# Mutating a minibinder against a Comamonadaceae excisionase

The binder covers a surface of the excisionase made of a helix end, the loop that follows it, a cluster of aromatic side chains and one face of a helix near the C-terminus. The binder is an 85-residue minibinder that meets this surface with its first two helices. All structures and binding effects described here are computed, and none has been measured.

Target sequence: MKHTETSETRADANVPALGPEWIRAEKYFELTGTPVETVRHYKKQGWWLPGKHIATVANRLHVNIKEADAWISKQAKNSQRA

Starting binder sequence: QLPSSPEAARRLLANAGRLLIHARILFKNGPSPGIRRWVEEFYERNRRRLQRRYERGEITREQLRELIEALREVVREVDRLEREQ

Modelled complex:
Amino acid sequence: MKHTETSETRADANVPALGPEWIRAEKYFELTGTPVETVRHYKKQGWWLPGKHIATVANRLHVNIKEADAWISKQAKNSQRA
Amino acid sequence: QLPSSPEAARRLLANAGRLLIHARILFKNGPSPGIRRWVEEFYERNRRRLQRRYERGEITREQLRELIEALREVVREVDRLEREQ
Repeated sequence: MKHTETSETRADANVPALGPEWIRAEKYFELTGTPVETVRHYKKQGWWLPGKHIATVANRLHVNIKEADAWISKQAKNSQRA
Repeated sequence: QLPSSPEAARRLLANAGRLLIHARILFKNGPSPGIRRWVEEFYERNRRRLQRRYERGEITREQLRELIEALREVVREVDRLEREQ
């Protein structure tokens, strides 16, 4: 049995939340070392798309970790010039 | 084997891998904004973090030396990638 009883009060949470795969760009930097400036650059270039790799919620930039990693892996595999 | 921080070592190596892929992408797509600064900050941030872990007794001197060398290898690999572009 690996079920864990929560000790936190659920009624106290009144903050809108993205799903677990979305984190703030500053947290993404803490976890991966990727500068927020780089995330903004990829957004400006159109390489990371709103609603897929990035999102702005309450004027704060968020990153979808799964989609960002998928994009990075695809670039590493398909680094072919046209 | 890292007795006190195995997850931290794995995270460092994963982040190093991500950095190298980003560097390759950025160098390939023209003038690269700040990749040199990124690498320097990555090196210094992780070096200081490792030093503090050593000072707190969380890793041994041998482990500290090994992980610092891994950080230096990342810097050298970015230098090599930059020259290839």

Each variant is made from the baseline, meaning the best design so far, and is compared with it.

## Helix 1 and the start of the target loop

The first mutation is R to E at position 11 in helix 1, where the arginine only grazes target L31. Predicted affinity is lower. The variant cannot be placed on the target with confidence, and so faint a contact does little to explain the loss.

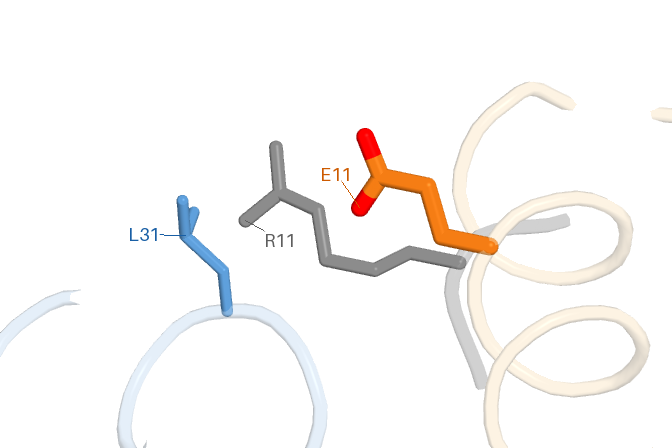
R to E at position 11, with the old side chain in gray, the new one in orange and target L31 in blue. These views use one predicted model apiece and draw its polar contacts as dashes; the text goes by what most predictions agree on, which may be fewer bonds.

Next comes A to V at position 23, a helix 1 site with no consistent target contact. The variant ranks far lower and has no reliable bound model. The cause may be indirect, perhaps a change in the binder's own packing.

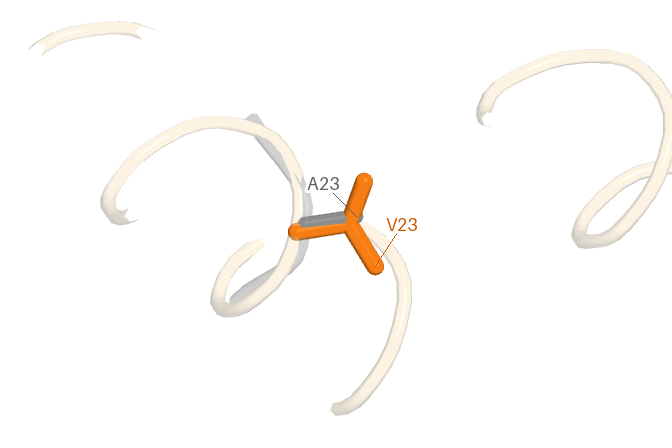
A to V at position 23, with no target residue near enough to draw.

N to Y at position 15 replaces an asparagine that hydrogen-bonds to the backbone of target L31 and rests on target T32. The result is a large predicted loss. The binding mode becomes uncertain, plausibly because a bulky ring cannot reproduce the short amide's bond.

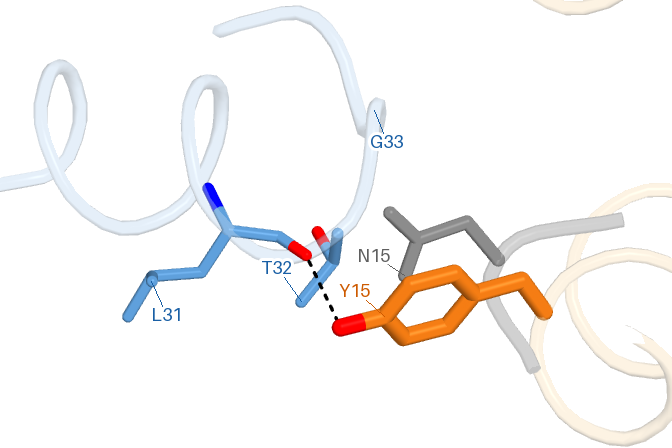
N to Y at position 15, beside target L31, T32 and G33.

## The middle of helix 1

I to V at position 21 shortens a side chain that lies against target I72 and A76. Predicted affinity is essentially unchanged, and the baseline stays. Valine keeps I72 but loses A76, suggesting that the latter contact adds little.

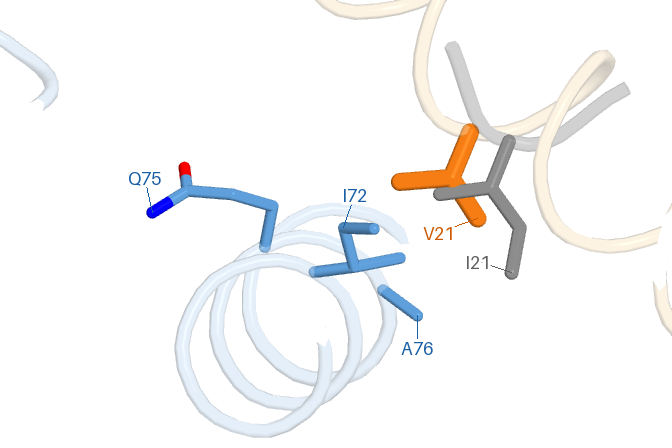
I to V at position 21, facing target I72, Q75 and A76.

I to G at position 21 removes that same side chain from target I72 and A76 altogether. This variant ranks higher and becomes the baseline. Glycine scarcely reaches either residue, but binder H22 gains contact with target W48. Removing the branched side chain, which valine only trims, may let helix 1 settle better against the aromatic cluster.

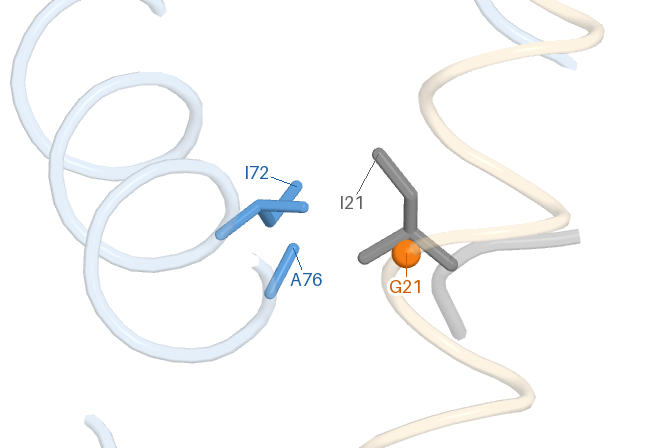
I to G at position 21, facing target I72 and A76.

With binder G21 in place, A to V at position 23 is tried again, the alanine still lacking a regular target contact. This time there is a large predicted gain, and V23 is carried forward.

The valine makes no lasting target contact either, but the interface shifts around it. Binder H22 gains a hydrogen bond to target Y28, and binder R18 now packs against its salt-bridge partner, target D69. Binder N15 trades its backbone hydrogen bond for packing against target L31. Binder W38 loses its hydrogen bond to the backbone of target G33 and its contact with target T38. Since only position 21 distinguishes the two attempts, the effect of valine depends on it. Perhaps valine nudges the helix into a position that isoleucine obstructs.

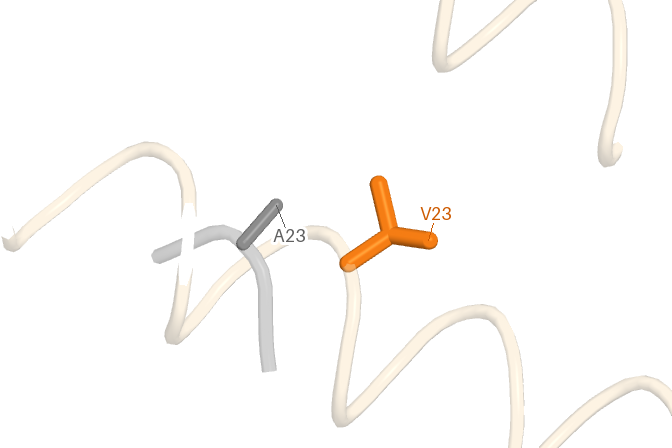
A to V at position 23, with no target residue within drawing range.

## The target loop and nearby D69

W to E at position 38 in helix 2 replaces a tryptophan that leans on target P35. Predicted affinity falls sharply, and no dependable complex emerges. A carboxylate is probably a poor neighbor for the nonpolar proline ring.

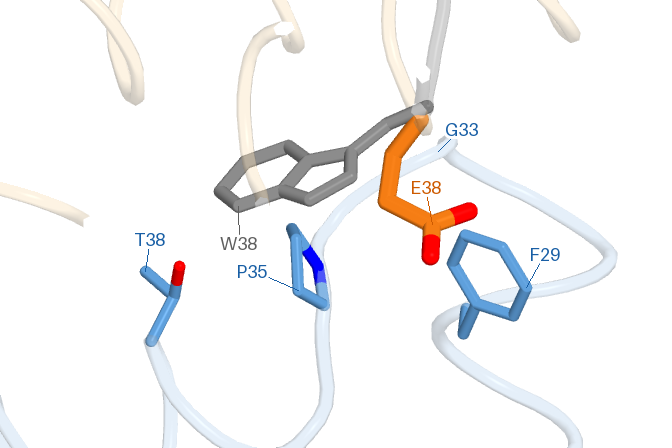
W to E at position 38, near target F29, G33, P35 and T38.

R to N at position 18 alters the helix 1 arginine that lies across target T32 and forms the salt bridge with target D69. The variant ranks far below the baseline. Its placement is uncertain, but a short, neutral side chain cannot preserve the ion pair, which is the likely cost.

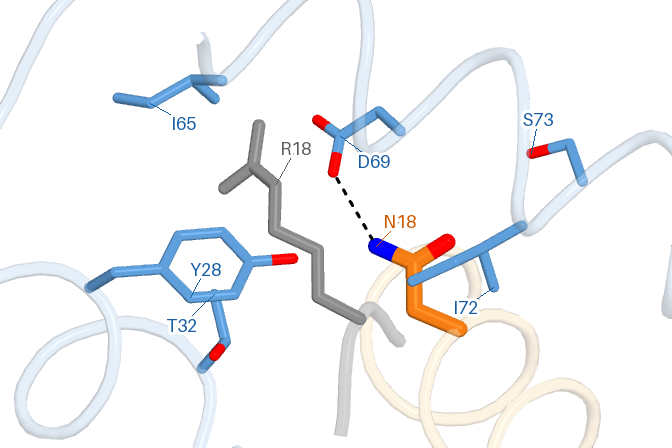
R to N at position 18, among target Y28, T32, I65, D69 and I72.

L to R at position 19 changes a helix 1 leucine seated on target T32 and G33. A large predicted loss follows, with no well-defined binding mode. Arginine may be too long for this spot, and burying its charge would be costly.

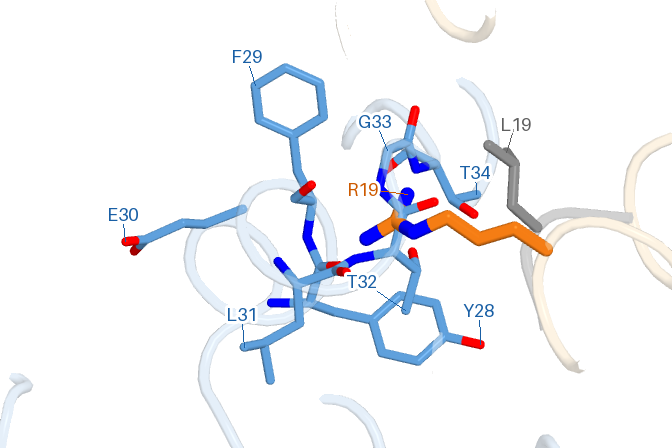
L to R at position 19, laid onto the earlier design's pose beside target residues Y28 through T34.

F to L at position 42 exchanges a helix 2 ring that touches target T32 for a smaller aliphatic group. Predicted affinity is much lower, and the model finds no convincing complex. Leucine is also hydrophobic, so the ring's size or flat shape seems to matter.

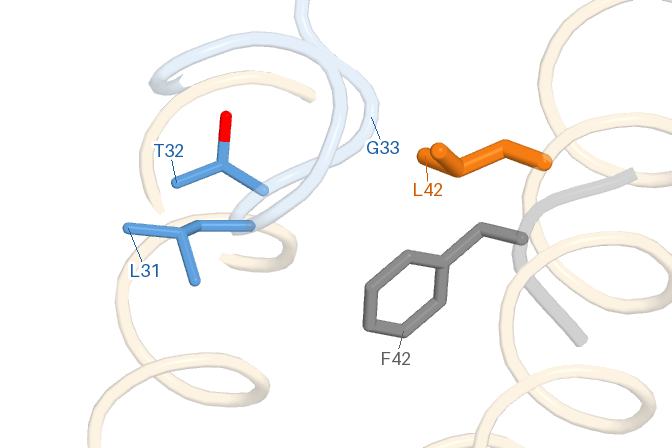
F to L at position 42, near target L31, T32 and G33.

W to A at position 38 cuts the side chain on target P35 down to a methyl group. The mutation brings a predicted gain and joins the baseline. Alanine still touches P35, so that contact does not need the indole. Together with the glutamate result, this suggests that a small, uncharged group fits best among those tried.

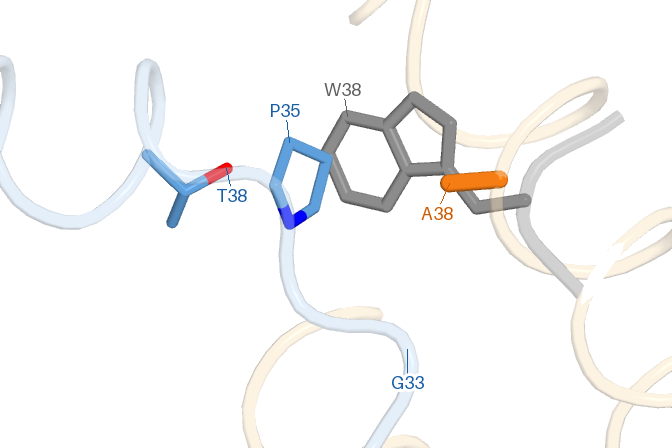
W to A at position 38, near target G33, P35 and T38.

F to L at position 42 is repeated on the A38 baseline, where the phenylalanine covers target T32 and G33. Again the variant ranks far lower and cannot be positioned reliably. The ring appears to be needed whether binder position 38 is large or small.

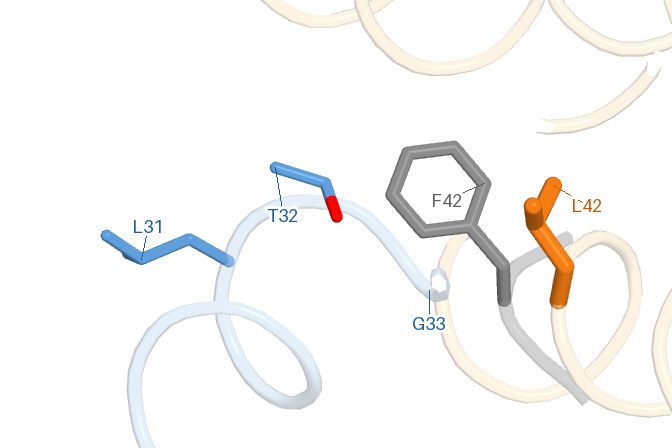
F to L at position 42, laid onto the earlier design's pose by target L31, T32 and G33.

R to K at position 18 keeps a positive charge where arginine meets target T32 and pairs with target D69. The predicted loss is large. Lysine retains both the packing and the salt bridge, so the contacts do not explain it. Arginine's flat guanidinium group may offer a reach and hydrogen-bond geometry that an amine lacks.

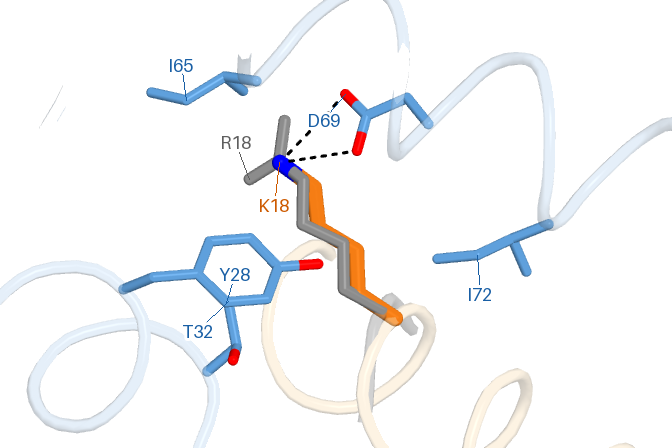
R to K at position 18, among target Y28, T32, I65, D69 and I72.

N to Q at position 15 lengthens the side chain by a methylene. In this baseline the asparagine touches target L31 and T32 and once more hydrogen-bonds to the L31 backbone. Predicted affinity drops steeply, leaving no trustworthy bound structure. As with tyrosine, the likely problem is a side chain too long for a close approach to the backbone.

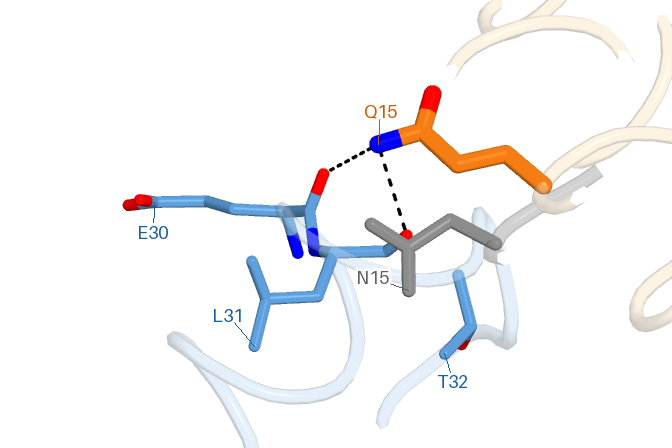
N to Q at position 15, beside target E30, L31 and T32.

## Helix 1 against target W71 and Q75

I to A at position 25 shrinks a side chain nestled against target W71, I72 and Q75. The variant ranks much lower. Alanine keeps W71 and Q75 but no longer reaches I72, and binder R18 loses its packing against target D69. The methyl group probably leaves this largely hydrophobic patch underfilled.

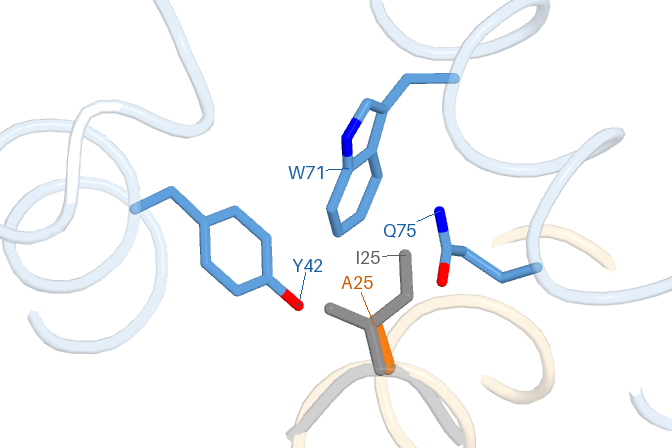
I to A at position 25, with the old binder laid onto the new pose near target Y42, W71 and Q75.

I to H at position 25 puts an imidazole where isoleucine meets the same target residues. This gives a large predicted loss, and the binding mode is unresolved. Bulk alone seems insufficient, as a flat, polar ring is a poor substitute for a branched hydrocarbon.

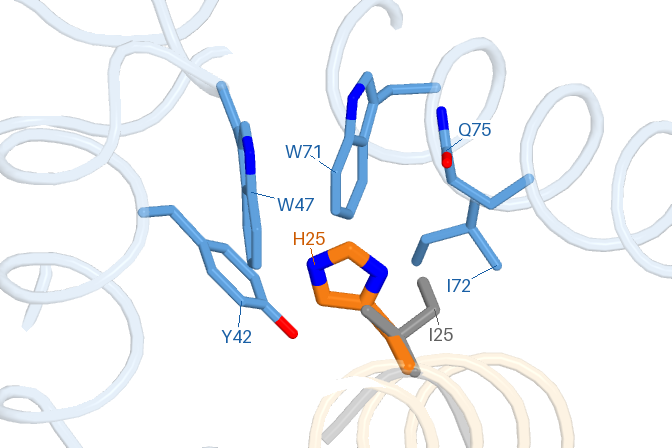
I to H at position 25, laid onto the earlier design's pose among target Y42, W47, W71, I72 and Q75.

## Helix 1 over target T32

R to E at position 18 reverses the charge of the residue that spans target T32 and D69. Predicted affinity is far lower, with no settled placement on the target. Repulsion from D69 presumably replaces the salt bridge.

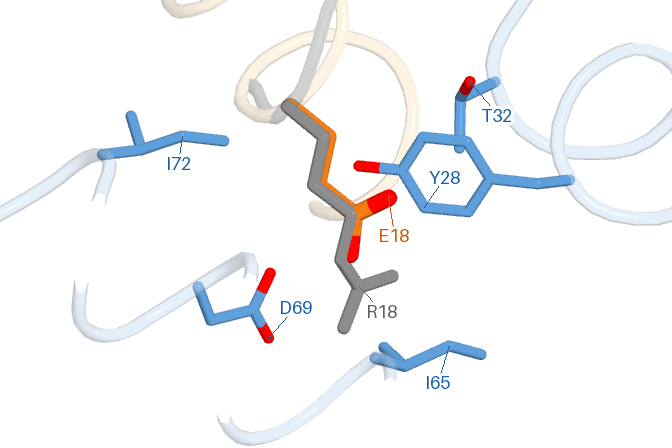
R to E at position 18, laid onto the earlier design's pose among target Y28, T32, I65, D69 and I72.

L to F at position 19 enlarges the hydrophobic side chain on target T32 and G33. The outcome is a large predicted loss. Phenylalanine keeps those contacts and adds target T34, so touching more of the target does not ensure a gain. Like arginine here, it may crowd the loop.

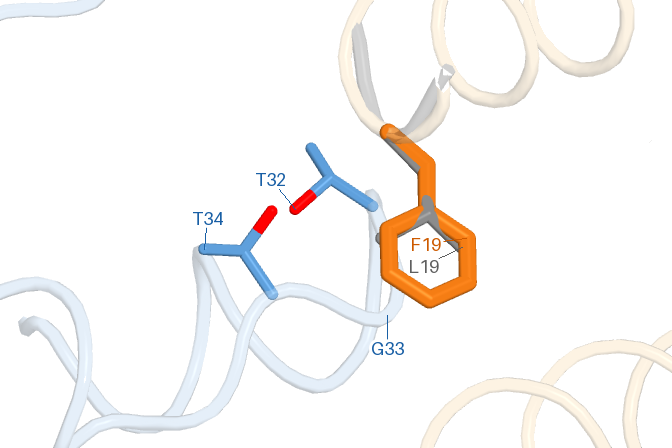
L to F at position 19, with the old binder laid onto the new pose by target T32, G33 and T34.

R to F at position 18 substitutes an aromatic ring for the arginine on target T32 and D69. This variant ranks far lower and yields no credible complex. Nonpolar bulk apparently cannot compensate for leaving D69 without its partner.

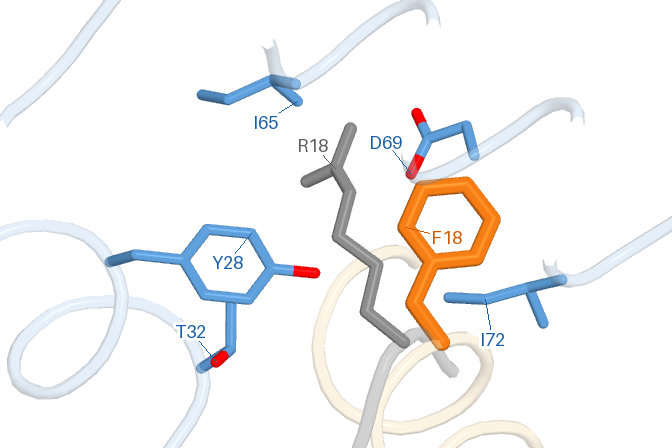
R to F at position 18, among target Y28, T32, I65, D69 and I72.

## The whole interface

The best design carries I to G at position 21, A to V at position 23 and W to A at position 38. Its predicted affinity is far higher than that of the starting binder, and its interface is modelled with confidence.

Final binder sequence: QLPSSPEAARRLLANAGRLLGHVRILFKNGPSPGIRRAVEEFYERNRRRLQRRYERGEITREQLRELIEALREVVREVDRLEREQ

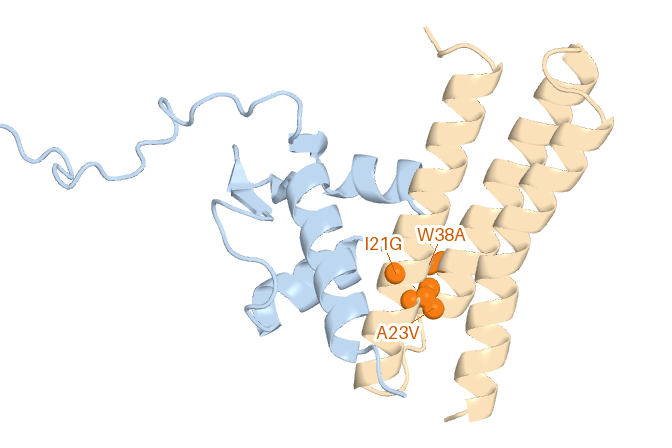
The final complex, with the target in pale blue, the binder in pale orange and the side chains that differ from the start as orange spheres.

The predictions favor a binder whose helix 1 carries most of the interface. They call for asparagine at position 15 to reach the backbone of target L31, and arginine at 18 to pair with target D69. They also prefer leucine at 19 on target T32 and G33, and isoleucine at 25 against target W71, I72 and Q75. Binder H22 hydrogen-bonds to target Y28 and Y42 and looks central, although no variant tests it. On helix 2, phenylalanine is favored at position 42 over target T32 and G33, and alanine at 38 beside target P35.

The predicted gains come from removing bulk at binder positions 21 and 38, and from valine at 23, which helps with G21 and hurts with I21. The changes to avoid are glutamate at 11, 18 or 38, longer or bulkier side chains at 15 and 19, and a small or polar residue at 25. Even conservative mutations, such as lysine at 18 or leucine at 42, bring large predicted losses, so this surface appears to select for side-chain shape as well as charge and hydrophobicity.